# Substitutions in an antibody Fv modelled against a fungal EH domain

The target was the EH domain of Increased rDNA silencing protein 4 from Pyricularia oryzae.

Target sequence: ERRRYEALWASNRGLLLPPKDGGVGQQHQQQQPEDLVANVVVRDLWSRSRLPHDELAEVWDLVDLGRRGSLSKEEFVVGMWLIDMRLRGRKIPPRVSQSVWDSVKGL

Starting Fv, numbered sequentially along each chain: VH: QVQLVQSGAEVKKPGASVKVSCKASGYTFSLYYLHWVRQAPGQGLEWMGWILPFQRLINYAQKVQGRVTMTADTSTSTAYMDLRSLRSDDTAVYYCAREGGKYKLDVWGQGTTVTVSS VL: DIVMTQTPLSLSVTPGQPASISCKSSQSLVNVFGTSYLYWYLQKPGQPPQLLIYEASNRASGVPDRFSGSGSGTDFTLKISRVEAEDVGIYYCMQALQVPSTFGQGTKVEIK

In silico complex, binder last:
């Protein structure tokens, strides 16, 4: 399960995000697109679950800690786990427990 | 019941620093975003940043980046906002506000008046 | 940054009459899953702001049903069906789609 989620993250990180700007310029802020999955990519991946969009929005709100409009590796993996739980018939919890966050820390 | 209680009013000179405290009670402090929002006299609300203590995530508004430090002490359930190199246009009421999920700023502190005058 | 523009900036209302406040954003506040990240706050005289409406149309706990929010995309409206004396204050819209969160200029509501 975890290895599958990590593979999906690795395949989709950086996709459709602005390219990393190598210069130190006042016109651009540094971004790390290799570490993030863009919201439209997340939408497309999570829509493959066939879950209703209101449930997918709930998952997004639970895991989007950084408030960047994209998901980090940890956020994406927890989101995938929540979708898997829902597909197996469990309810999406009102909050992701800290033990879940601790289990993905440092990925 | 959820409460945020802020430190008292401050009068400062330009170039000084101010540290405003926000003591939380009635909820698990570290698990919720705490925002700082200020309001200059006769002006609207201006977002300054947030901290999520347990995840150690912080975000500052660009206008104050470099001059502000937001911290949290989970053992006392107290957040702090330290604003340095004060200018006259930093004169404002400073609010802390808890985000109770879905970006709702549902509980606000009473406000701390900071006056910066030469 | 997303700019939030409120109209009108000031509103005088006869008690018991309706009031309507417009908030326009410089870009859509709807995320890819359909959630509108638009929020309304009331700041009564001498008080901190208080949450009225979250996600464009949901009333916060304890908010009377005479307050309603509507809209999507870039155009949002707060309506008060019958203005009461306790509704006096400054109303702010706020976006939370992306950092930095930003507020409208405020709309002052007064009683005639």
């Amino acid at each position: 399960e975890r290895r599958r989620y990590e593979a999906l993250w690795a395949s989709n990180r950086g996709l459709l995000l602005p390219p990393k700007d190598g210069g130190v310029g006042q016109q651009h802020q540094q971004q790390q697109p290799e570490d993030l999955v863009a919201n439209v990519v997340v939408r497309d991946l999570w829509s493959r679950s066939r879950l209703p969009h209101d449930e997918l929005a709930e998952v997004w709100d639970l895991v989007d800690l950084g408030r960047r409009g994209s998901l980090s590796k940890e956020e994406f993996v927890v989101g995938m786990w929540l979708i898997d739980m829902r597909l197996r018939g469990r309810k999406i919890p009102p909050r992701v427990s800290q033990s879940v966050w601790d289990s993905v820390k440092g990925l | 019941q959820v409460q945020l209680v802020q430190s008292g009013a401050e009068v400062k000179k330009p170039g000084a620093s101010v540290k405003v405290s926000c003591k939380a009670s009635g909820y698990t402090f570290s698990l919720y975003y705490l925002h700082w929002v200020r309001q200059a006299p006769g002006q609207g609300l201006e977002w300054m940043g947030w901290i999520l203590p347990f995840q150690r995530l912080i975000n500052y508004a660009q206008k104050v980046q470099g001059r502000v430090t937001m911290t949290a002490d989970t053992s006392t359930s107290t957040a702090y906002m330290d604003l340095r190199s004060l200018r006259s246009d930093d004169t404002a009421v400073y609010y802390c506000a808890r985000e109770g999920g879905k970006y709702k700023l549902d509980v606000w502190g009473q406000g701390t008046t900071v006056t910066v005058s030469s | 940054d997303i700019v939030m523009t409120q109209t009108p900036l000031s509103l005088s209302v006869t008690p018991g009459q309706p009031a309507s406040i417009s908030c326009k954003s410089s870009q859509s506040l709807v995320n890819v899953f359909g959630t509108s990240y638009l929020y309304w706050y009331l700041q009564k005289p001498g008080q901190p702001p208080q949450l009225l409406i979250y996600e464009a149309s949901n009333r916060a706990s304890g908010v009377p049903d005479r307050f309603s929010g509507s809209g999507s995309g870039t155009d949002f409206t707060l309506k008060i069906s019958r203005v009461e004396a306790e509704d006096v204050g400054i109303y702010y819209c706020m976006q939370a789609l992306q950092v930095p969160s930003t507020f409208g200029q405020g709309t002052k509501v007064e009683i005639k």

All structures and binding effects described here were predicted by computation, and none was measured experimentally.

## Step 1

Heavy-chain Y33F + light-chain F33D greatly decreased predicted affinity relative to the starting design, which remained the current lead. Heavy-chain Tyr33 had hydrogen-bonded to the backbone of target Leu65, while light-chain Phe33 had nestled among target Val42, Arg43, Trp46, Leu56, Ala57 and Trp60. The variant could not be placed reliably on the target. Removing the tyrosine hydroxyl and putting a charge into a largely hydrophobic patch were both plausible causes.

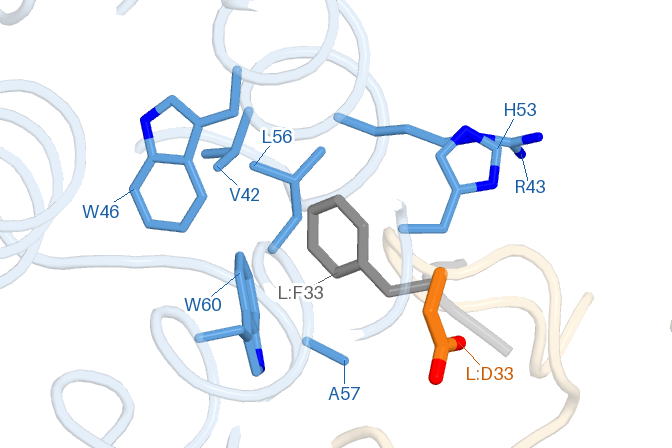
Light-chain F33D (old side chain gray, new orange) with target Val42, Arg43, Trp46, His53, Leu56, Ala57 and Trp60 (blue). In every panel, a dashed line is a polar contact in that particular model; the text follows the consensus of the predictions, so the two can differ.

## Step 2

With heavy-chain L31D + E99Q, the modelled complex seemed about as tightly bound as the current lead, which was retained. Leu31 had only grazed the target, whereas Asp31 formed a salt bridge to target Arg95. Gln99 gave up the bridge from Glu99 to target Arg67, and the binder shifted. The gain and loss may have cancelled.

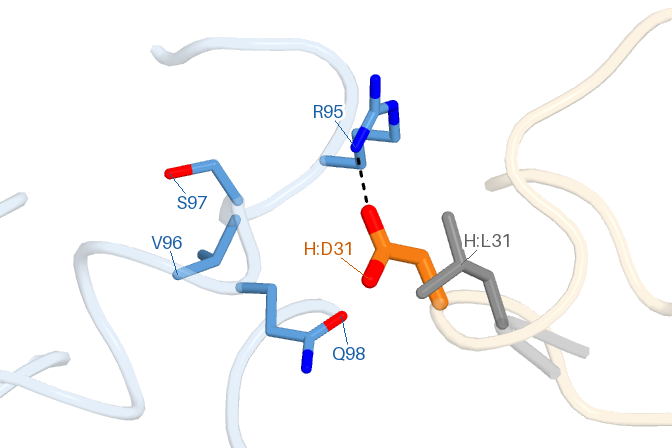
Heavy-chain L31D beside target Arg95 to Gln98.

## Step 3

Light-chain Y37K was computed to be strongly positive for binding, and the variant became the current lead. In CDR-L1, the hydrogen bond from Tyr37 to target Asp61 gave way to a salt bridge. The binder shifted, and heavy-chain Tyr103 lost its hydrogen bond to target Asp64. A positive charge probably suited this site because Asp61 also lay near the acidic light-chain Glu55.

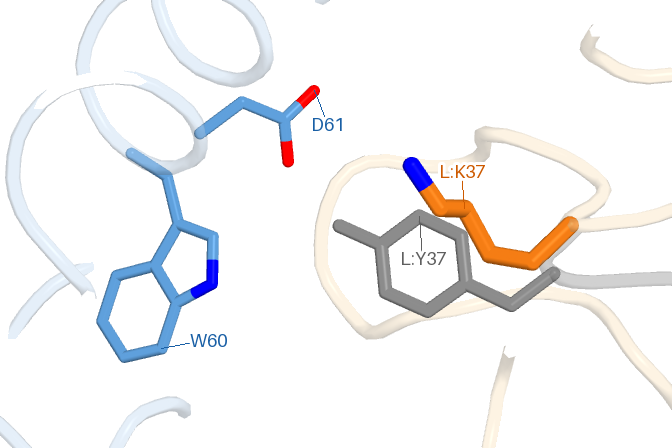
Light-chain Y37K with target Trp60 and Asp61.

## Step 4

Heavy-chain L57H decreased predicted affinity relative to the current lead and was discarded. Both side chains rested against target Leu65 from CDR-H2, but nearby heavy-chain Gln55 lost its contact with that residue. The more polar histidine may have been a poorer partner for an aliphatic surface.

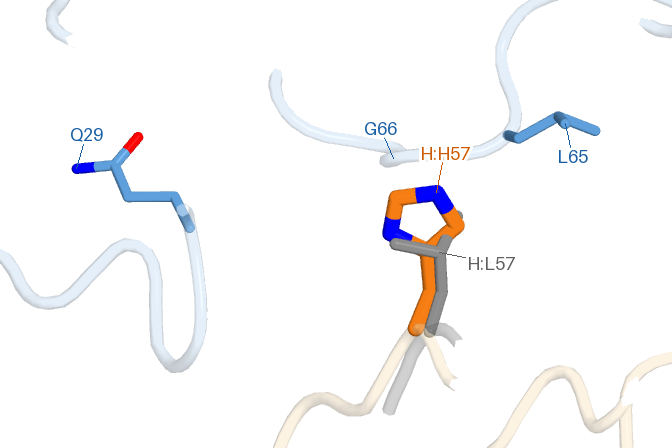
Heavy-chain L57H with target Gln29, Leu65 and Gly66.

## Step 5

With heavy-chain Q55L + light-chain K37Y, the complex was predicted to be far more loosely bound, and neither substitution was kept. Gln55 had touched target Leu65, and Lys37 had paired with target Asp61; the variant yielded no dependable binding geometry. Reversing step 3 probably contributed, although the effect of Leu55 was not separated.

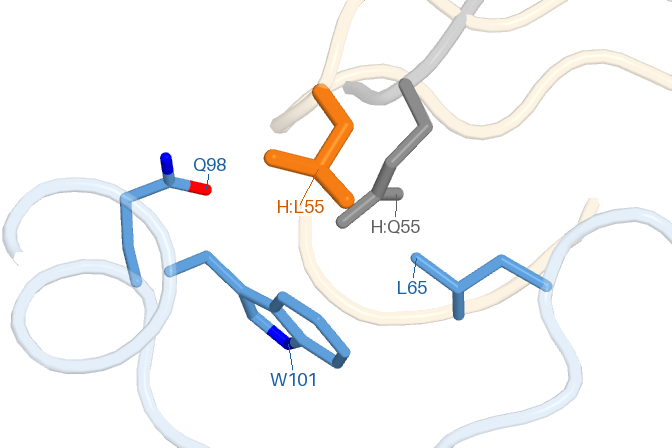
Heavy-chain Q55L with target Leu65, Gln98 and Trp101.

## Step 6

The computed effect of heavy-chain F54H on binding was essentially flat, so the current lead stood. His54 preserved the phenylalanine's contact with target Gln98 and added a hydrogen bond to target Asp102, while heavy-chain Tyr32 lost one to target Arg95. Either ring appeared acceptable at this CDR-H2 position.

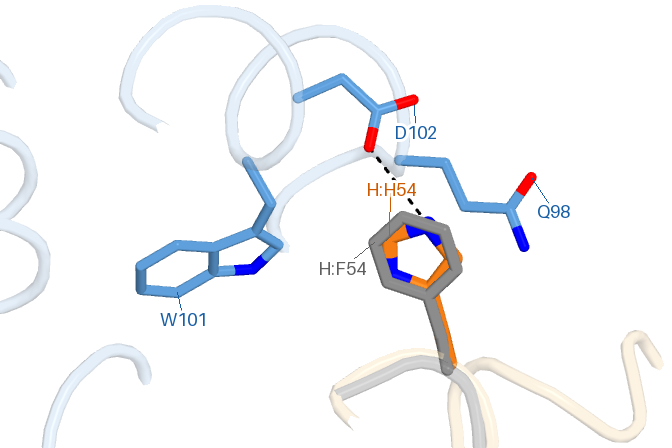
Heavy-chain F54H with target Gln98, Trp101 and Asp102.

## Step 7

Heavy-chain Y33R + E99D sharply lowered predicted affinity and was rejected. Arg33 hydrogen-bonded to the backbone of target Asp64 and Leu65 but lacked the tyrosine's contact with target Arg67. The shorter Asp99 lost the salt bridge to that same arginine, and the binder moved. A weakened hold on Arg67 was a likely cause, though not attributable to either substitution alone.

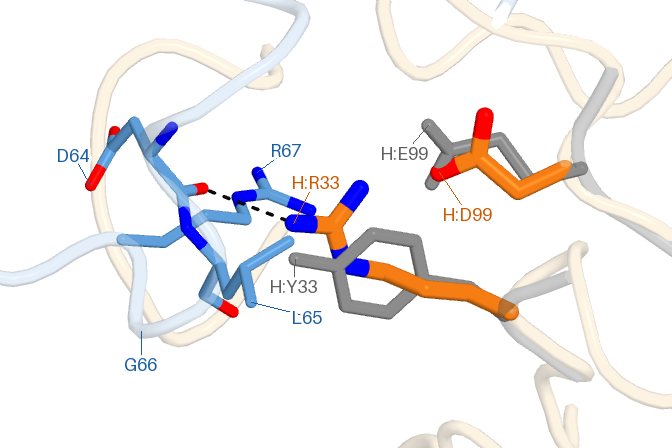
Heavy-chain Y33R + E99D beside target Asp64 to Arg67.

## Step 8

With heavy-chain L31E + K102R + Y103R, the modelled complex seemed more tightly bound, and all three substitutions entered the current lead. Glu31 kept the backbone hydrogen bond from Leu31 to target Arg95, lay against target Ser97 and Gln98, and hydrogen-bonded to the latter's backbone. In CDR-H3, Arg102 touched target Glu58, whereas Lys102 had touched target Asp61.

Arg103, like the tyrosine, lay against target Arg67, but it also formed salt bridges to target Asp61 and Asp64. Pairing with this acidic patch may have outweighed repulsion between the arginines, although no single substitution could be credited.

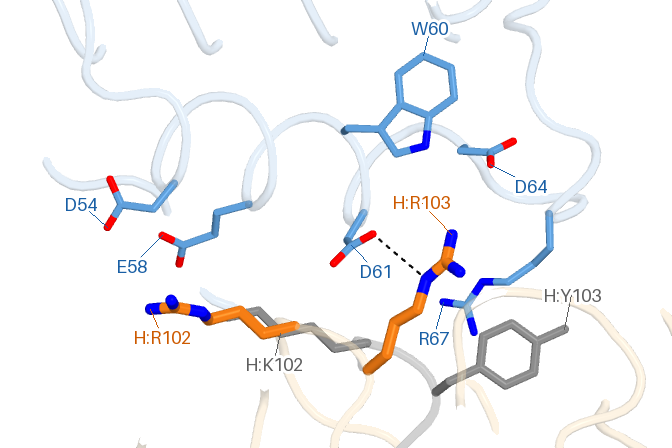
Heavy-chain K102R + Y103R with target Asp54, Glu58, Trp60, Asp61, Asp64 and Arg67.

## Step 9

Light-chain S101N was computed to be neutral for binding and was not adopted. Neither serine nor asparagine at this CDR-L3 position engaged the target consistently, which probably explained the tolerance.

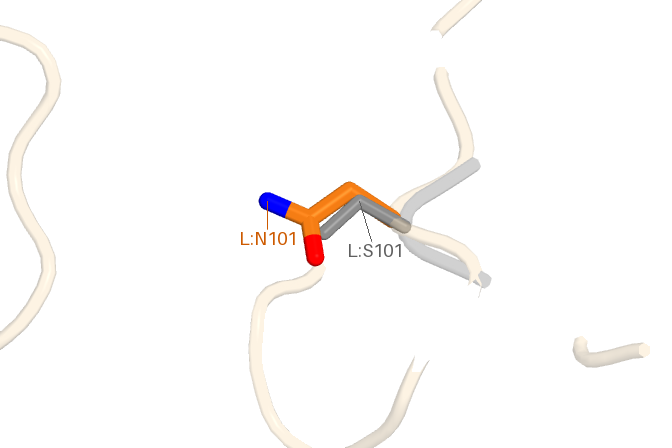
Light-chain S101N, with no target residue near enough to be drawn.

## Step 10

Heavy-chain I58T + light-chain V99D roughly matched the current lead in predicted affinity and was set aside. Heavy-chain position 58 made no lasting target contact before or after. Light-chain Asp99, like the valine, merely brushed target Arg67, so the opposite charges formed no salt bridge.

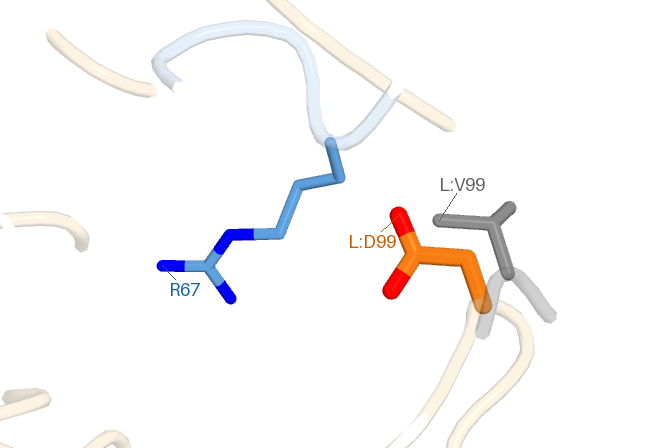
Light-chain V99D with target Arg67.

## Step 11

With heavy-chain E31Y + R56H + light-chain V32W, the predicted complex seemed much more loosely bound, and the current lead was unchanged. Tyr31 stayed against the target but lost the backbone hydrogen bond to its Arg95, and position 56 remained unengaged. Trp32 extended the valine's contacts with target Asn39 and Arg43 to include Leu36 and Val40. The larger rings may have fitted poorly, but the contacts did not explain so large a decline.

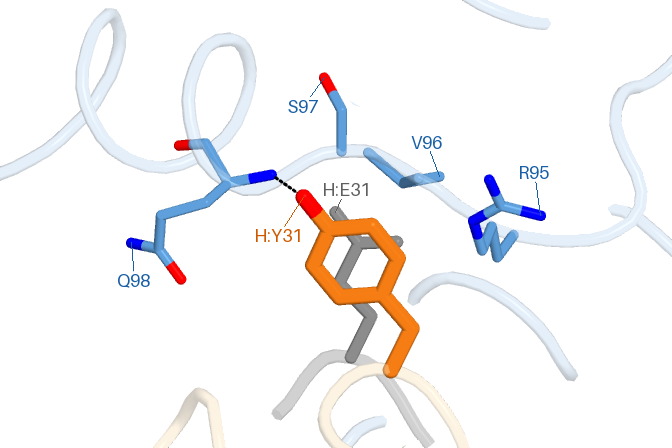
Heavy-chain E31Y beside target Arg95 to Gln98.

## Step 12

Against the current lead, heavy-chain Q55A gave a flat computed outcome and was not carried forward. Alanine gave up most of the glutamine's contact with target Leu65. That contact may have mattered little, or been offset by a new salt bridge between heavy-chain Glu31 and target Arg95.

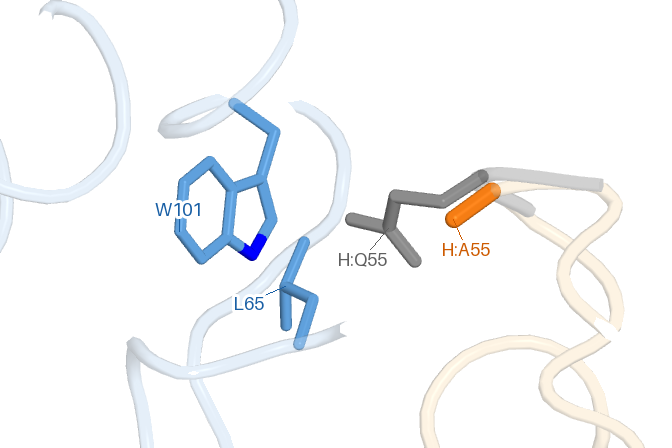
Heavy-chain Q55A with target Leu65 and Trp101.

## Step 13

Light-chain T35V + V99D slightly increased predicted affinity, and the variant became the current lead. Thr35 had scarcely reached target Asp54 and Ala57, whereas Val35 settled against both. Asp99 again only skimmed target Arg67. Exchanging a hydroxyl for a methyl group beside the target helix was the likelier source of the gain, although T35V was never tested alone.

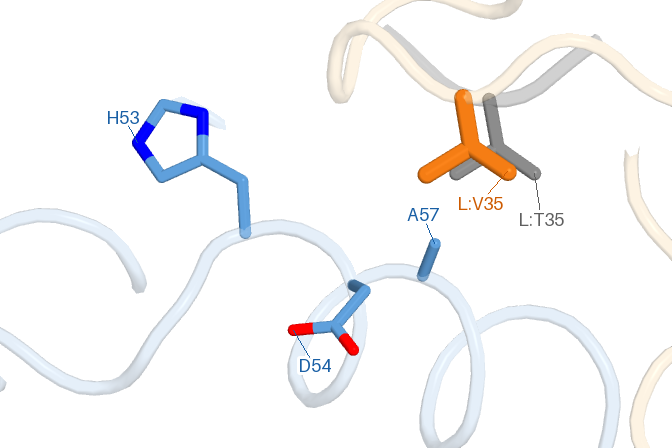
Light-chain T35V with target His53, Asp54 and Ala57.

## Step 14

With heavy-chain Q55L + R103K, the modelled complex seemed slightly looser, and the pair was dropped. Leu55 touched target Leu65 as glutamine had. Lys103 stayed near the like-charged target Arg67 but lost the salt bridges to target Asp61 and Asp64, suggesting that arginine's broad guanidinium group spanned these carboxylates better.

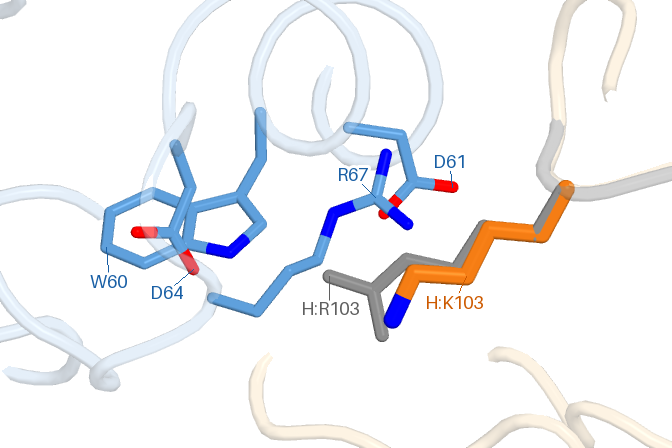
Heavy-chain R103K with target Trp60, Asp61, Asp64 and Arg67.

## Step 15

Heavy-chain E31Y + E99D was computed to be negative for binding and was not retained. Tyr31 lay along target Arg95, Ser97 and Gln98 without the hydrogen bonds that Glu31 had made. Asp99 kept the salt bridge to target Arg67, unlike in step 7. The contacts thus pointed toward position 31, though a cost from the shorter acid was not excluded.

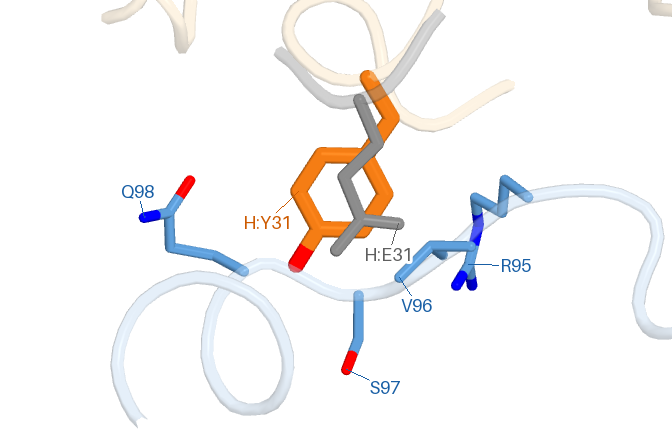
Heavy-chain E31Y with target Arg95, Val96, Ser97 and Gln98.

## Step 16

Light-chain K37R left predicted affinity about level with the current lead, and lysine was kept. Arg37 preserved the salt bridge to target Asp61, although heavy-chain Arg103 lost its bridge to target Asp64. Charge appeared to matter more than shape at position 37.

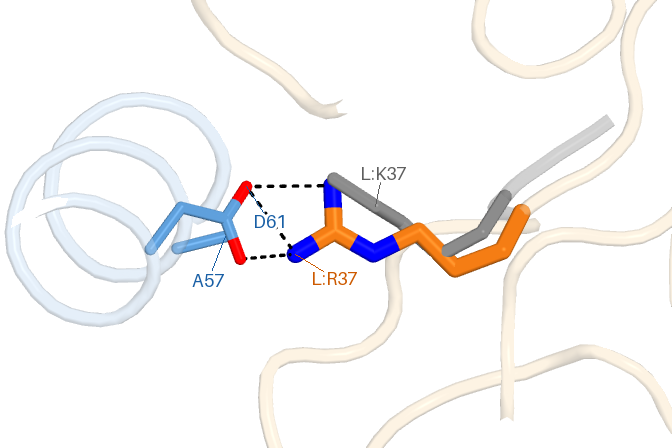
Light-chain K37R with target Ala57 and Asp61.

## Final design and target preferences

The best design came from step 13 and was predicted to bind far better than the start, with a confidently modelled interface. It carried heavy-chain L31E + K102R + Y103R and light-chain T35V + Y37K + V99D.

Final Fv: VH: QVQLVQSGAEVKKPGASVKVSCKASGYTFSEYYLHWVRQAPGQGLEWMGWILPFQRLINYAQKVQGRVTMTADTSTSTAYMDLRSLRSDDTAVYYCAREGGRRKLDVWGQGTTVTVSS VL: DIVMTQTPLSLSVTPGQPASISCKSSQSLVNVFGVSKLYWYLQKPGQPPQLLIYEASNRASGVPDRFSGSGSGTDFTLKISRVEAEDVGIYYCMQALQDPSTFGQGTKVEIK

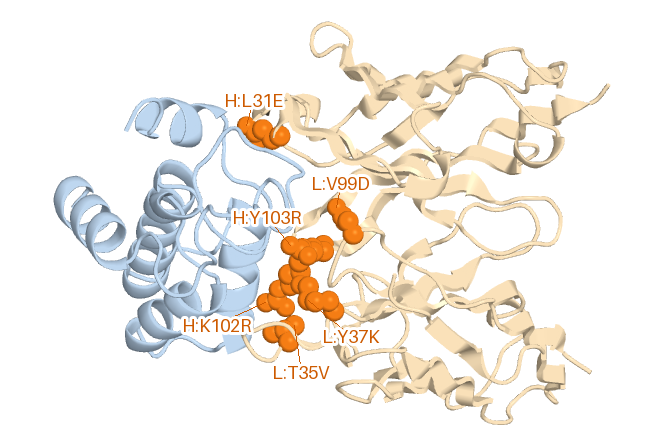
The final complex, with the target pale blue, the binder pale orange and side chains differing from the start as orange spheres.

The predictions most clearly favored a positive charge facing target Asp61, supplied by lysine or arginine at light-chain position 37. Heavy-chain Arg102 and Arg103, introduced together with Glu31, extended this pairing across target Asp54, Asp61 and Asp64 in the final model. Light-chain Phe33 occupied the hydrophobic patch around target Trp46, Leu56 and Trp60, with light-chain Val35 beside it.

At the target's Leu65 to Arg67 loop, the favored designs kept heavy-chain Tyr33, Leu57 and Glu99. Near target Gln98, they used a hydrogen-bonding glutamate at heavy-chain position 31 and a ring at position 54. Heavy-chain position 55 tolerated alanine, and light-chain position 101 tolerated asparagine.

The predictions disfavored tyrosine at light-chain position 37 and histidine at heavy-chain position 57. On evidence from combined substitutions only, they also argued against replacing the aromatic residue at position 33 of either chain, shortening heavy-chain Glu99, or placing bulky rings at heavy-chain position 31 and light-chain position 32.